Biochemist: What are we starting from?

Structural biologist: A nanobody against the ribonuclease P protein component of Candidatus Curtissbacteria. All structures here are computed, and each verdict on binding comes from scoring a modelled interface, not from measurement.

Biochemist: The target sequence is MLPSKSRLKTSFFRSESKKYKKRVWGKNIVLSFEKGSGQLKAGVVVSKKIAALATRRNRIKRMIYESLRGYQDKLNGDLVIIVKEDLADLKKAEVEKILQPLLKKLI

The starting nanobody, numbered sequentially along its chain, is EVKLVESGGGLVQPGGSLRLSCAASGSDEPALLMGWYRQTPGKQRDLVADILGGTGTNYGDSVKGRFTISRDNTKNTVYLQMNSLKPEDTAVYYCYGFNRDDGFYWGQGTQVTVSS

Backbone model:
């Protein structure tokens, strides 16, 4: 699981940044990546519309953070992951299969 | 229910400019992502531009350098300044947004026509 210190804080989404960010649009997930010199920092956004229960949103976030563990040495910068569908009923391996093709486009 | 209202479309000559606006209403939650897609009949939807957070801009390759996306922090509104317009920019331009409460939402579109 990606460590807490490598996760983006809520204030990041309010910051003013003029740099271009790369977007990758998948069926279930949108990635936004701003390349930087630091270690990977990632944030996962799950809307209440797709998962009304906080326990479901937190399960989705945990599975995604677990899938990112192997990318800490491969990606440098800030990664935002927007979830488009309720993934809480999927297994961790299924979430990883969704994410890997999208993450490869960022390397 | 979030409602998006696009405006600013119309007919313009090649080389001209238009400014599109998209105002969101019906939600207390500010949009995290706002942007524009376009649709030409018989073709796939084409990403034009979007903005994540306050200033995280992204542009499609065919419009980069000619179009500028911006947002008004106080009006929950996104703008698309379209310069150096070409006939191939002719399309219906759809606004979209995303927020933590309502997920993704889409406008009904505004026509842009670039022709002599």
């Amino acid at each position: 699981m990606l460590p807490s210190k490598s996760r983006l804080k809520t204030s990041f989404f309010r910051s003013e940044s003029k740099k271009y960010k790369k977007r990758v649009w998948g069926k279930n997930i949108v990635l936004s990546f701003e390349k930087g010199s630091g270690q990977l920092k990632a944030g996962v956004v799950v809307s209440k519309k797709i998962a009304a229960l906080a326990t479901r949103r937190n399960r989705i976030k945990r599975m995604i953070y677990e899938s990112l563990r192997g990318y800490q040495d491969k990606l440098n910068g800030d990664l935002v992951i927007i979830v488009k569908e309720d993934l809480a009923d999927l297994k961790k391996a299924e979430v990883e299969k969704i994410l890997q093709p999208l993450l490869k486009k960022l390397i | 229910e979030v409602k998006l209202v696009e405006s600013g479309g119309g007919l313009v000559q090649p080389g001209g400019s238009l400014r599109l606006s998209c105002a969101a209403s019906g939600s207390d939650e500010p949009a995290l992502l706002m942007g524009w897609y376009r649709q030409t009949p018989g073709k796939q939807r084409d990403l034009v531009a979007d903005i994540l957070g306050g200033t995280g801009t992204n542009y499609g390759d065919s419009v980069k350098g000619r179009f500028t996306i911006s947002r008004d922090n106080t009006k929950n509104t996104v703008y698309l300044q379209m310069n150096s317009l070409k006939p191939e920019d002719t399309a219906v331009y759809y606004c979209y947004g995303f927020n933590r409460d309502d997920g993704f939402y889409w406008g009904q579109g505004t026509q842009v026509t670039v022709s002599s």

How does it sit?

Structural biologist: In CDR1, L32 rests on target F13 and V45, and L33 on target W25. CDR2 reaches target R23, V80 and the loop around S17. In CDR3, Y96, F98 and F104 cover a largely hydrophobic strand surface including target W25, V45 and I82, while R100 and D101 meet the target's K48 and K49 loop.

Biochemist: The first step mutates the binder: G to V at position 56, N to T at position 58 and R to E at position 100. What do the original residues touch?

Structural biologist: In CDR2, G56 hydrogen-bonds through its backbone to target R23, and N58 lies against that arginine. R100 pairs backbones with target K48. Together the mutations are predicted to weaken binding greatly. No reliable pose emerges, so none can be singled out.

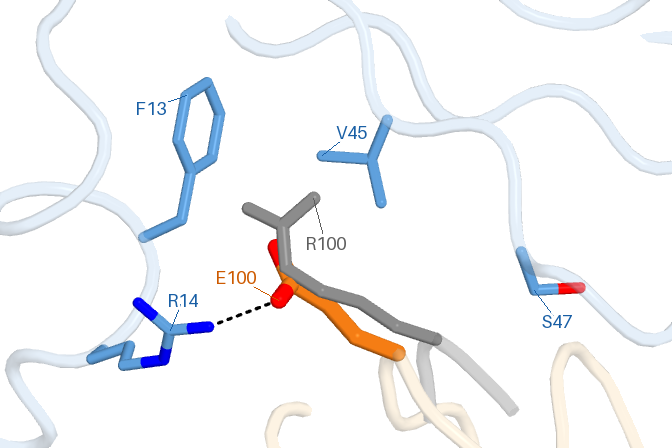
R to E at position 100 near target F13 and V45, with the old side chain gray, the new one orange and target residues blue. Each close-up shows one of several predicted models, with close polar atoms joined by dashes; some don't hold up in repeat predictions, and the text doesn't count them.

Biochemist: What about N to R at position 58 with D to T at position 102?

Structural biologist: N58 rests on target R23, and D102 in CDR3 grazes target K49. The pair is predicted to be very damaging, leaving the placement uncertain. Adding positive charge and removing negative charge may suit this basic surface poorly.

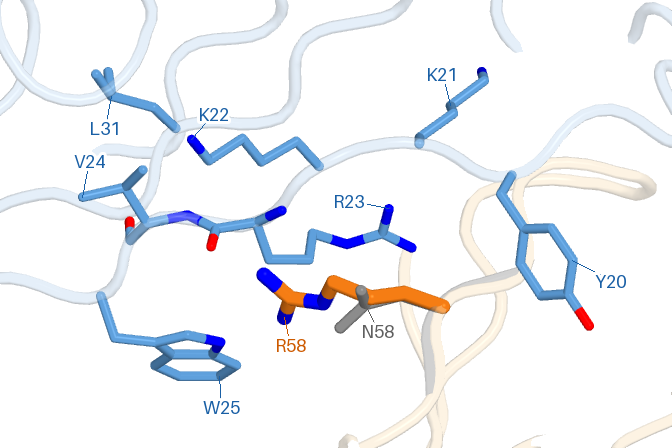
N to R at position 58, overlaid on the earlier pose, near target K21, K22 and R23.

Biochemist: And G to Y at position 56 alone?

Structural biologist: That replaces the glycine whose backbone bonds to target R23. It is predicted to impair binding severely. Without a dependable pose, I can only suggest that a rigid ring fits badly here.

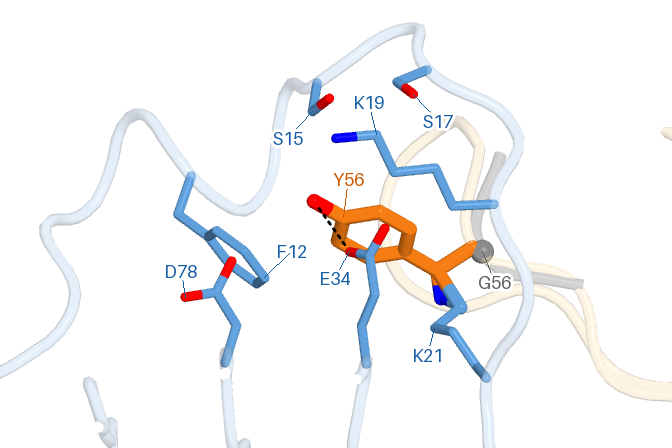
G to Y at position 56, near target F12, S17 and E34.

Biochemist: Next is R to K at position 100 with D to G at position 102.

Structural biologist: R100 meets target K48 through its backbone, and D102 only brushes target K49. Predicted binding diminishes sharply, and the nanobody finds no settled position. Lysine keeps the charge, but losing an acid or loosening the loop with glycine could matter.

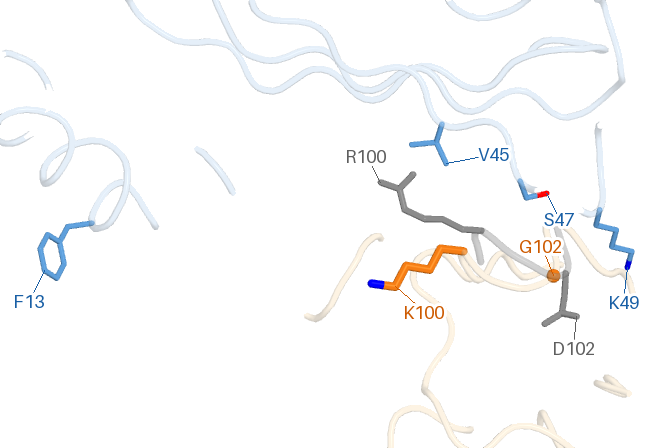
R to K at position 100 and D to G at position 102, near target S47 and K49.

Biochemist: What does N to L at position 99 do?

Structural biologist: N99 in CDR3 hardly reaches target S47. Leucine is predicted to be highly damaging, with no trustworthy pose. The contacts don't explain this, though asparagine may help shape the loop.

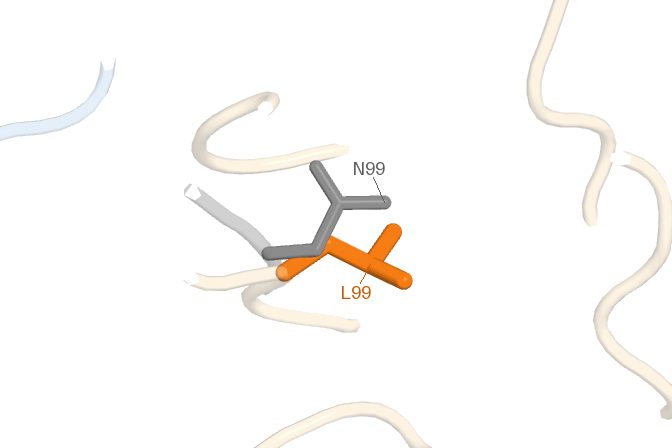
N to L at position 99, with no target residue close enough to draw.

Biochemist: Then T to L at position 55, R to N at position 100 and G to A at position 103?

Structural biologist: T55 in CDR2 lies against target E16 and S17 and hydrogen-bonds to the S17 backbone. R100 has its backbone link to target K48, and G103 skims target S47 and K49. The set is predicted to weaken binding greatly, and the pose becomes unreliable. Leucine lacks threonine's hydroxyl, but either CDR3 mutation could also be responsible.

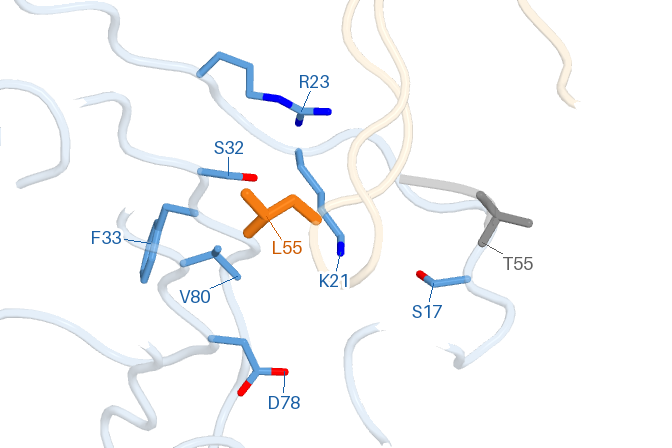
T to L at position 55, overlaid on the earlier pose, near target S17, K21 and R23.

Biochemist: How about D to N at position 50 with L to P at position 52?

Structural biologist: Both are in CDR2, where D50 forms a salt bridge with target R23 and L52 sits on target V80. The prediction is severely impaired binding, without a convincing pose. Asparagine removes the charge and proline may distort the backbone, so either could contribute.

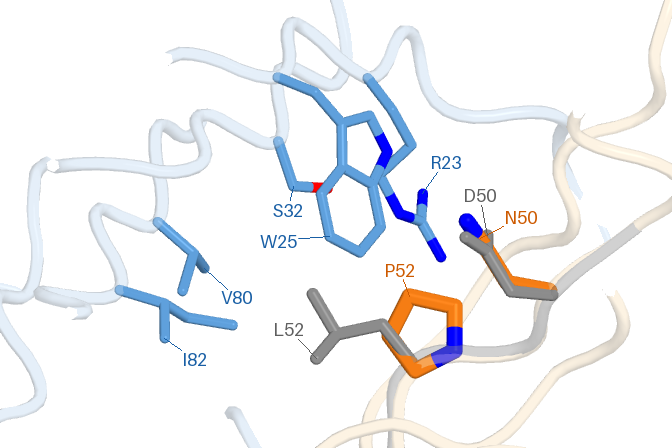
D to N at position 50 and L to P at position 52, overlaid on the earlier pose, near target R23 and V80.

Biochemist: Suppose the only mutation is N to G at position 58.

Structural biologist: N58 leans on target R23, and removing its side chain is predicted to diminish binding. Glycine scarcely reaches R23, and binder L33 loses its packing against target W25. Some side chain here probably helps seat the nanobody.

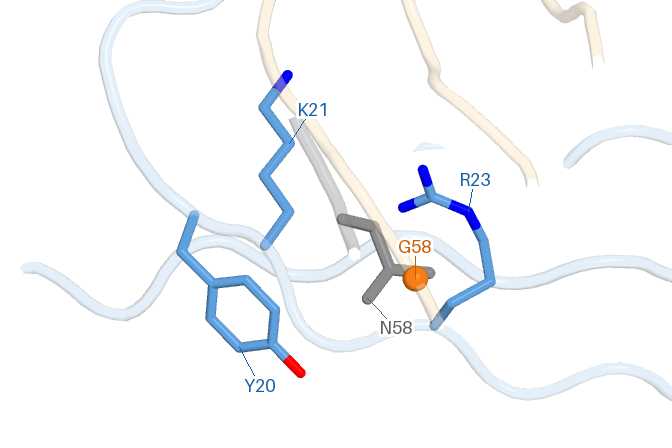
N to G at position 58, near target K21 and R23.

Biochemist: And Y to H at position 59?

Structural biologist: Y59 in CDR2 has no lasting target contact. Histidine is predicted to be tolerated, leaving binding about the same. It makes no lasting contact either, which probably explains the indifference, although binder T55 loses its bond to target S17. The starting sequence remains the best design so far.

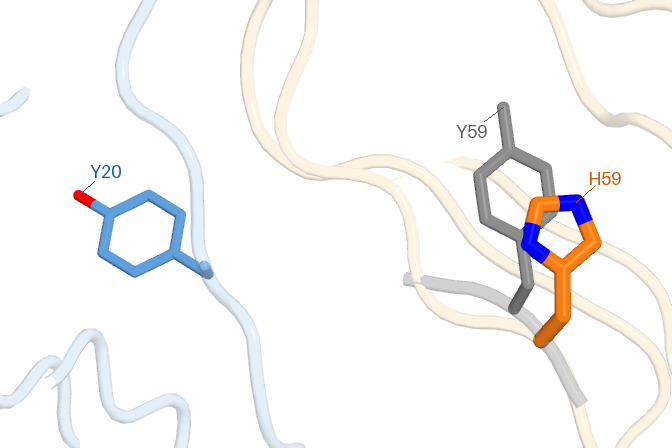
Y to H at position 59, near target Y20.

Biochemist: What about G to R at position 56 with N to S at position 58?

Structural biologist: Both originals contact target R23, G56 by a backbone bond and N58 by packing. The pair is predicted to strengthen binding and becomes the best design so far. Both contacts survive, and R56 adds a salt bridge to target E34, hydrogen bonds to S15 and the F12 backbone, and packing against F12, S17 and K21. Binder L52 gains target F13, while T55 shifts its bond from the target's S17 backbone to that of S15. Arginine's flexible reach and charged, hydrogen-bonding tip probably suit this polar niche, though serine's share isn't separated.

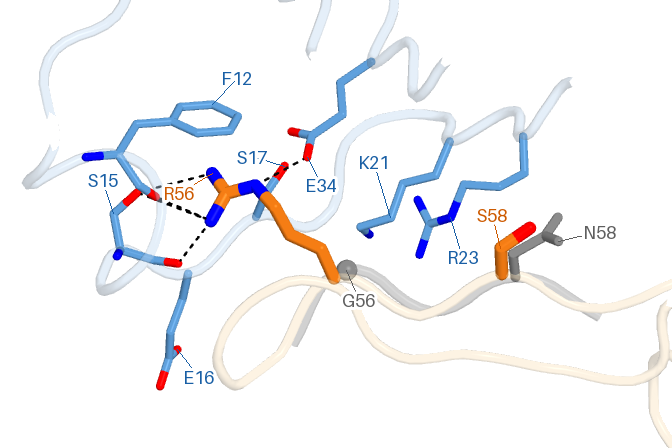
G to R at position 56 and N to S at position 58, near target F12, S15, R23 and E34.

Biochemist: On that background, what of I to W at position 51, L to I at position 52 and R to K at position 56?

Structural biologist: I51 grazes target R23, L52 covers target F13 and V80, and R56 holds the network around target E34. A large loss of binding is predicted, with no dependable pose. Lysine offers fewer hydrogen bonds than arginine, but the bulky tryptophan or reshaped residue 52 might equally interfere.

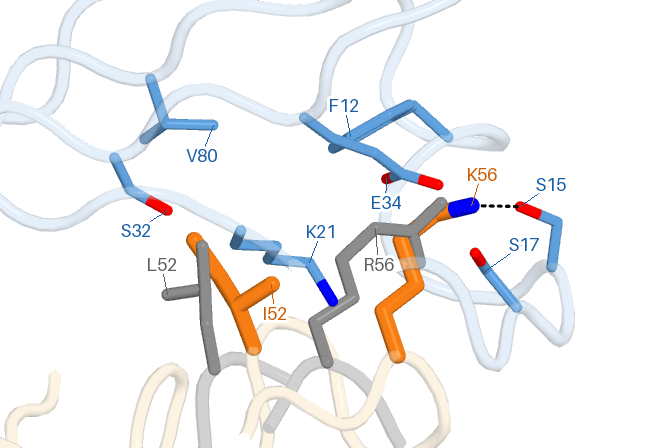
L to I at position 52 and R to K at position 56, near target F12, E34 and V80.

Biochemist: Next comes T to D at position 57.

Structural biologist: T57 in CDR2 makes only glancing contact with target K21 and R23. Aspartate is predicted to boost binding, giving a new best design so far. It forms a salt bridge with K21, so charge pairing is the likely reason. Binder R56 also gains a bond to the target's E16 backbone, though it stops packing on K21, and T55 stops packing on E16.

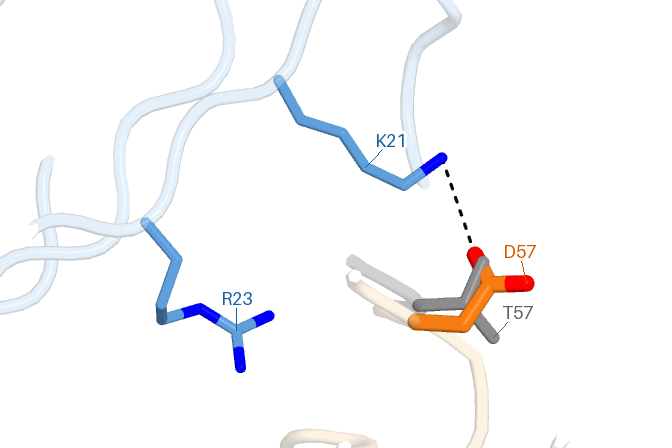
T to D at position 57, near target K21 and R23.

Biochemist: And S to Y at position 58, with D to E at position 101 and D to E at position 102?

Structural biologist: S58 rests on target R23. D101 has a salt bridge to target K48 and a backbone bond to K49, which D102 merely brushes. The combination is predicted to be advantageous and becomes the best design so far. Y58 spreads across target K21, K22 and R23. E101 keeps both links and adds packing on K48, while E102 stays peripheral. Binder D57 gains a backbone bond to K21, and framework L47 moves from target W25 to R23. Broader packing with the charges preserved probably helps, but no mutation is isolated.

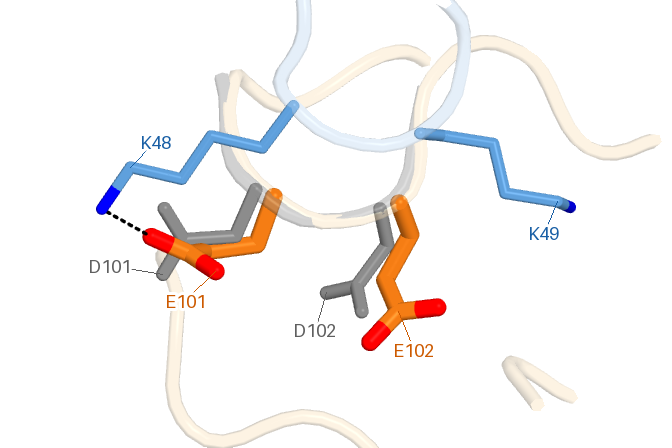
D to E at positions 101 and 102, near target K48 and K49.

Biochemist: From there, what about I to P at position 51, L to M at position 52 and E to N at position 101?

Structural biologist: I51 skims target R23, L52 sits on target F13 and V80, and E101 engages target K48 and K49. These mutations are predicted to impair binding heavily, and the placement is unresolved. Proline may disrupt CDR2, and asparagine cannot form the salt bridge.

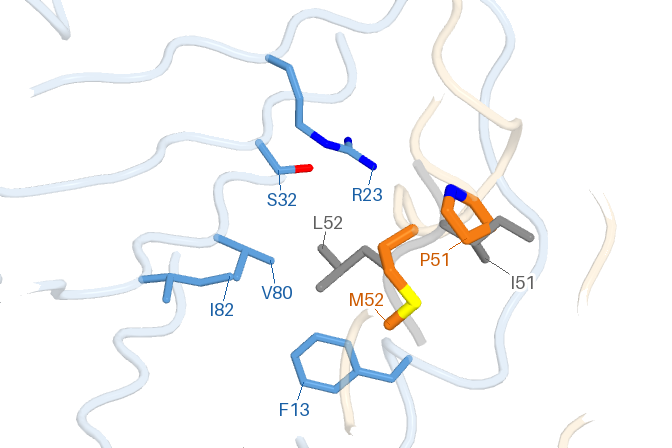
I to P at position 51 and L to M at position 52, overlaid on the earlier pose, near target F13, R23 and V80.

Biochemist: What happens with R to V at position 56 and E to D at position 101?

Structural biologist: R56 links target F12, S15, E16, S17, R23 and E34, while E101 holds target K48 and K49. Binding is predicted to weaken greatly. V56 packs only on target K21, whereas D101 keeps the salt bridge and backbone bond. Binder L47 and T55 regain target W25 and E16, respectively. The lost arginine network is the likelier cause, since earlier best designs carried D101.

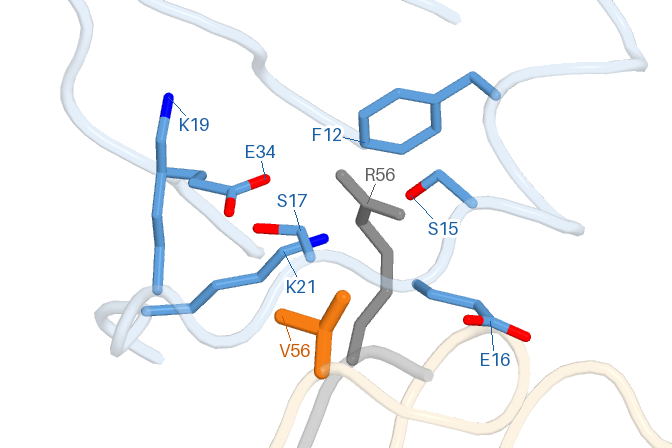
R to V at position 56, near target F12, S15, K21 and E34.

Biochemist: And L to S at position 52 with G to L at position 53?

Structural biologist: L52 spans target F13 and V80, and G53 just reaches F13. The pair is predicted to be very damaging. Both new residues hydrogen-bond to the F13 backbone, S52 still packs on F13, and L53 lies against target R14. However, residue 52 loses V80, binder L32 loses target V45, and T55 and R56 lose bonds to the target's S15 and E16 backbones. The new contacts apparently cannot replace that anchoring.

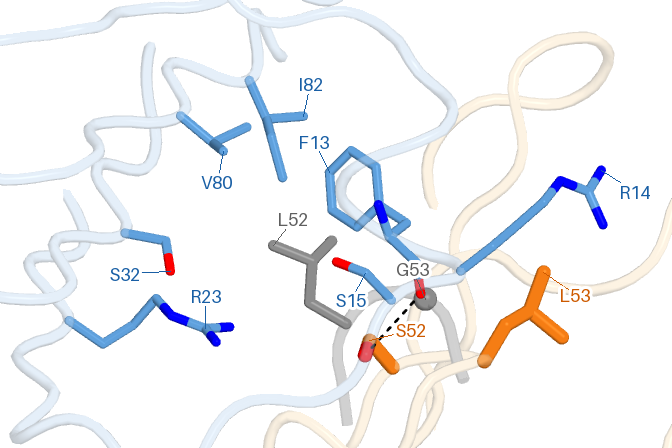
L to S at position 52 and G to L at position 53, near target F13, R14 and V80.

Biochemist: Which design is best overall?

Structural biologist: The one carrying R56, D57, Y58, E101 and E102. It has a confidently modelled interface and is predicted to bind far better than the start.

Its sequence is EVKLVESGGGLVQPGGSLRLSCAASGSDEPALLMGWYRQTPGKQRDLVADILGGTRDYYGDSVKGRFTISRDNTKNTVYLQMNSLKPEDTAVYYCYGFNREEGFYWGQGTQVTVSS

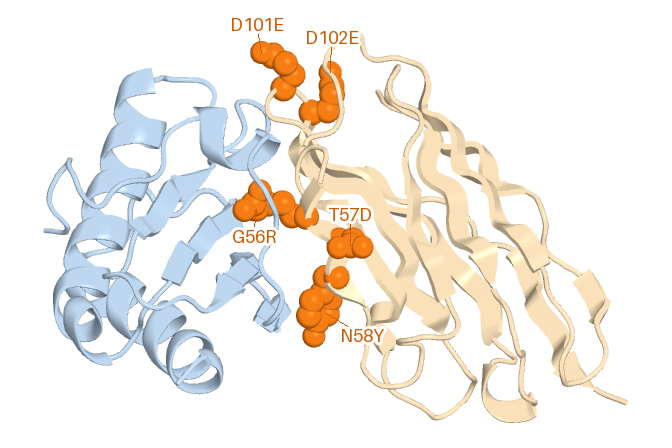
The final complex, with the target pale blue, the binder pale orange and side chains that differ from the start as orange spheres.

Biochemist: So what does this target want from a binder?

Structural biologist: The predictions favor a hydrophobic core, with binder L32, L33, L52, Y96, F98 and F104 covering target F13, W25, V45, V80 and I82. Around it they favor matched charges: arginine at 56 reaching target E34 and the nearby loop backbone, and acids at 50, 57 and 101 facing target R23, K21 and K48. Tyrosine at 58 fits along the target's basic strand.

They disfavor tyrosine at 56, glycine at 58 and leucine at 99. Valine at 56, prolines in CDR2, replacements of L52 or R100, and removal of acids also fare badly, although only ever alongside other mutations.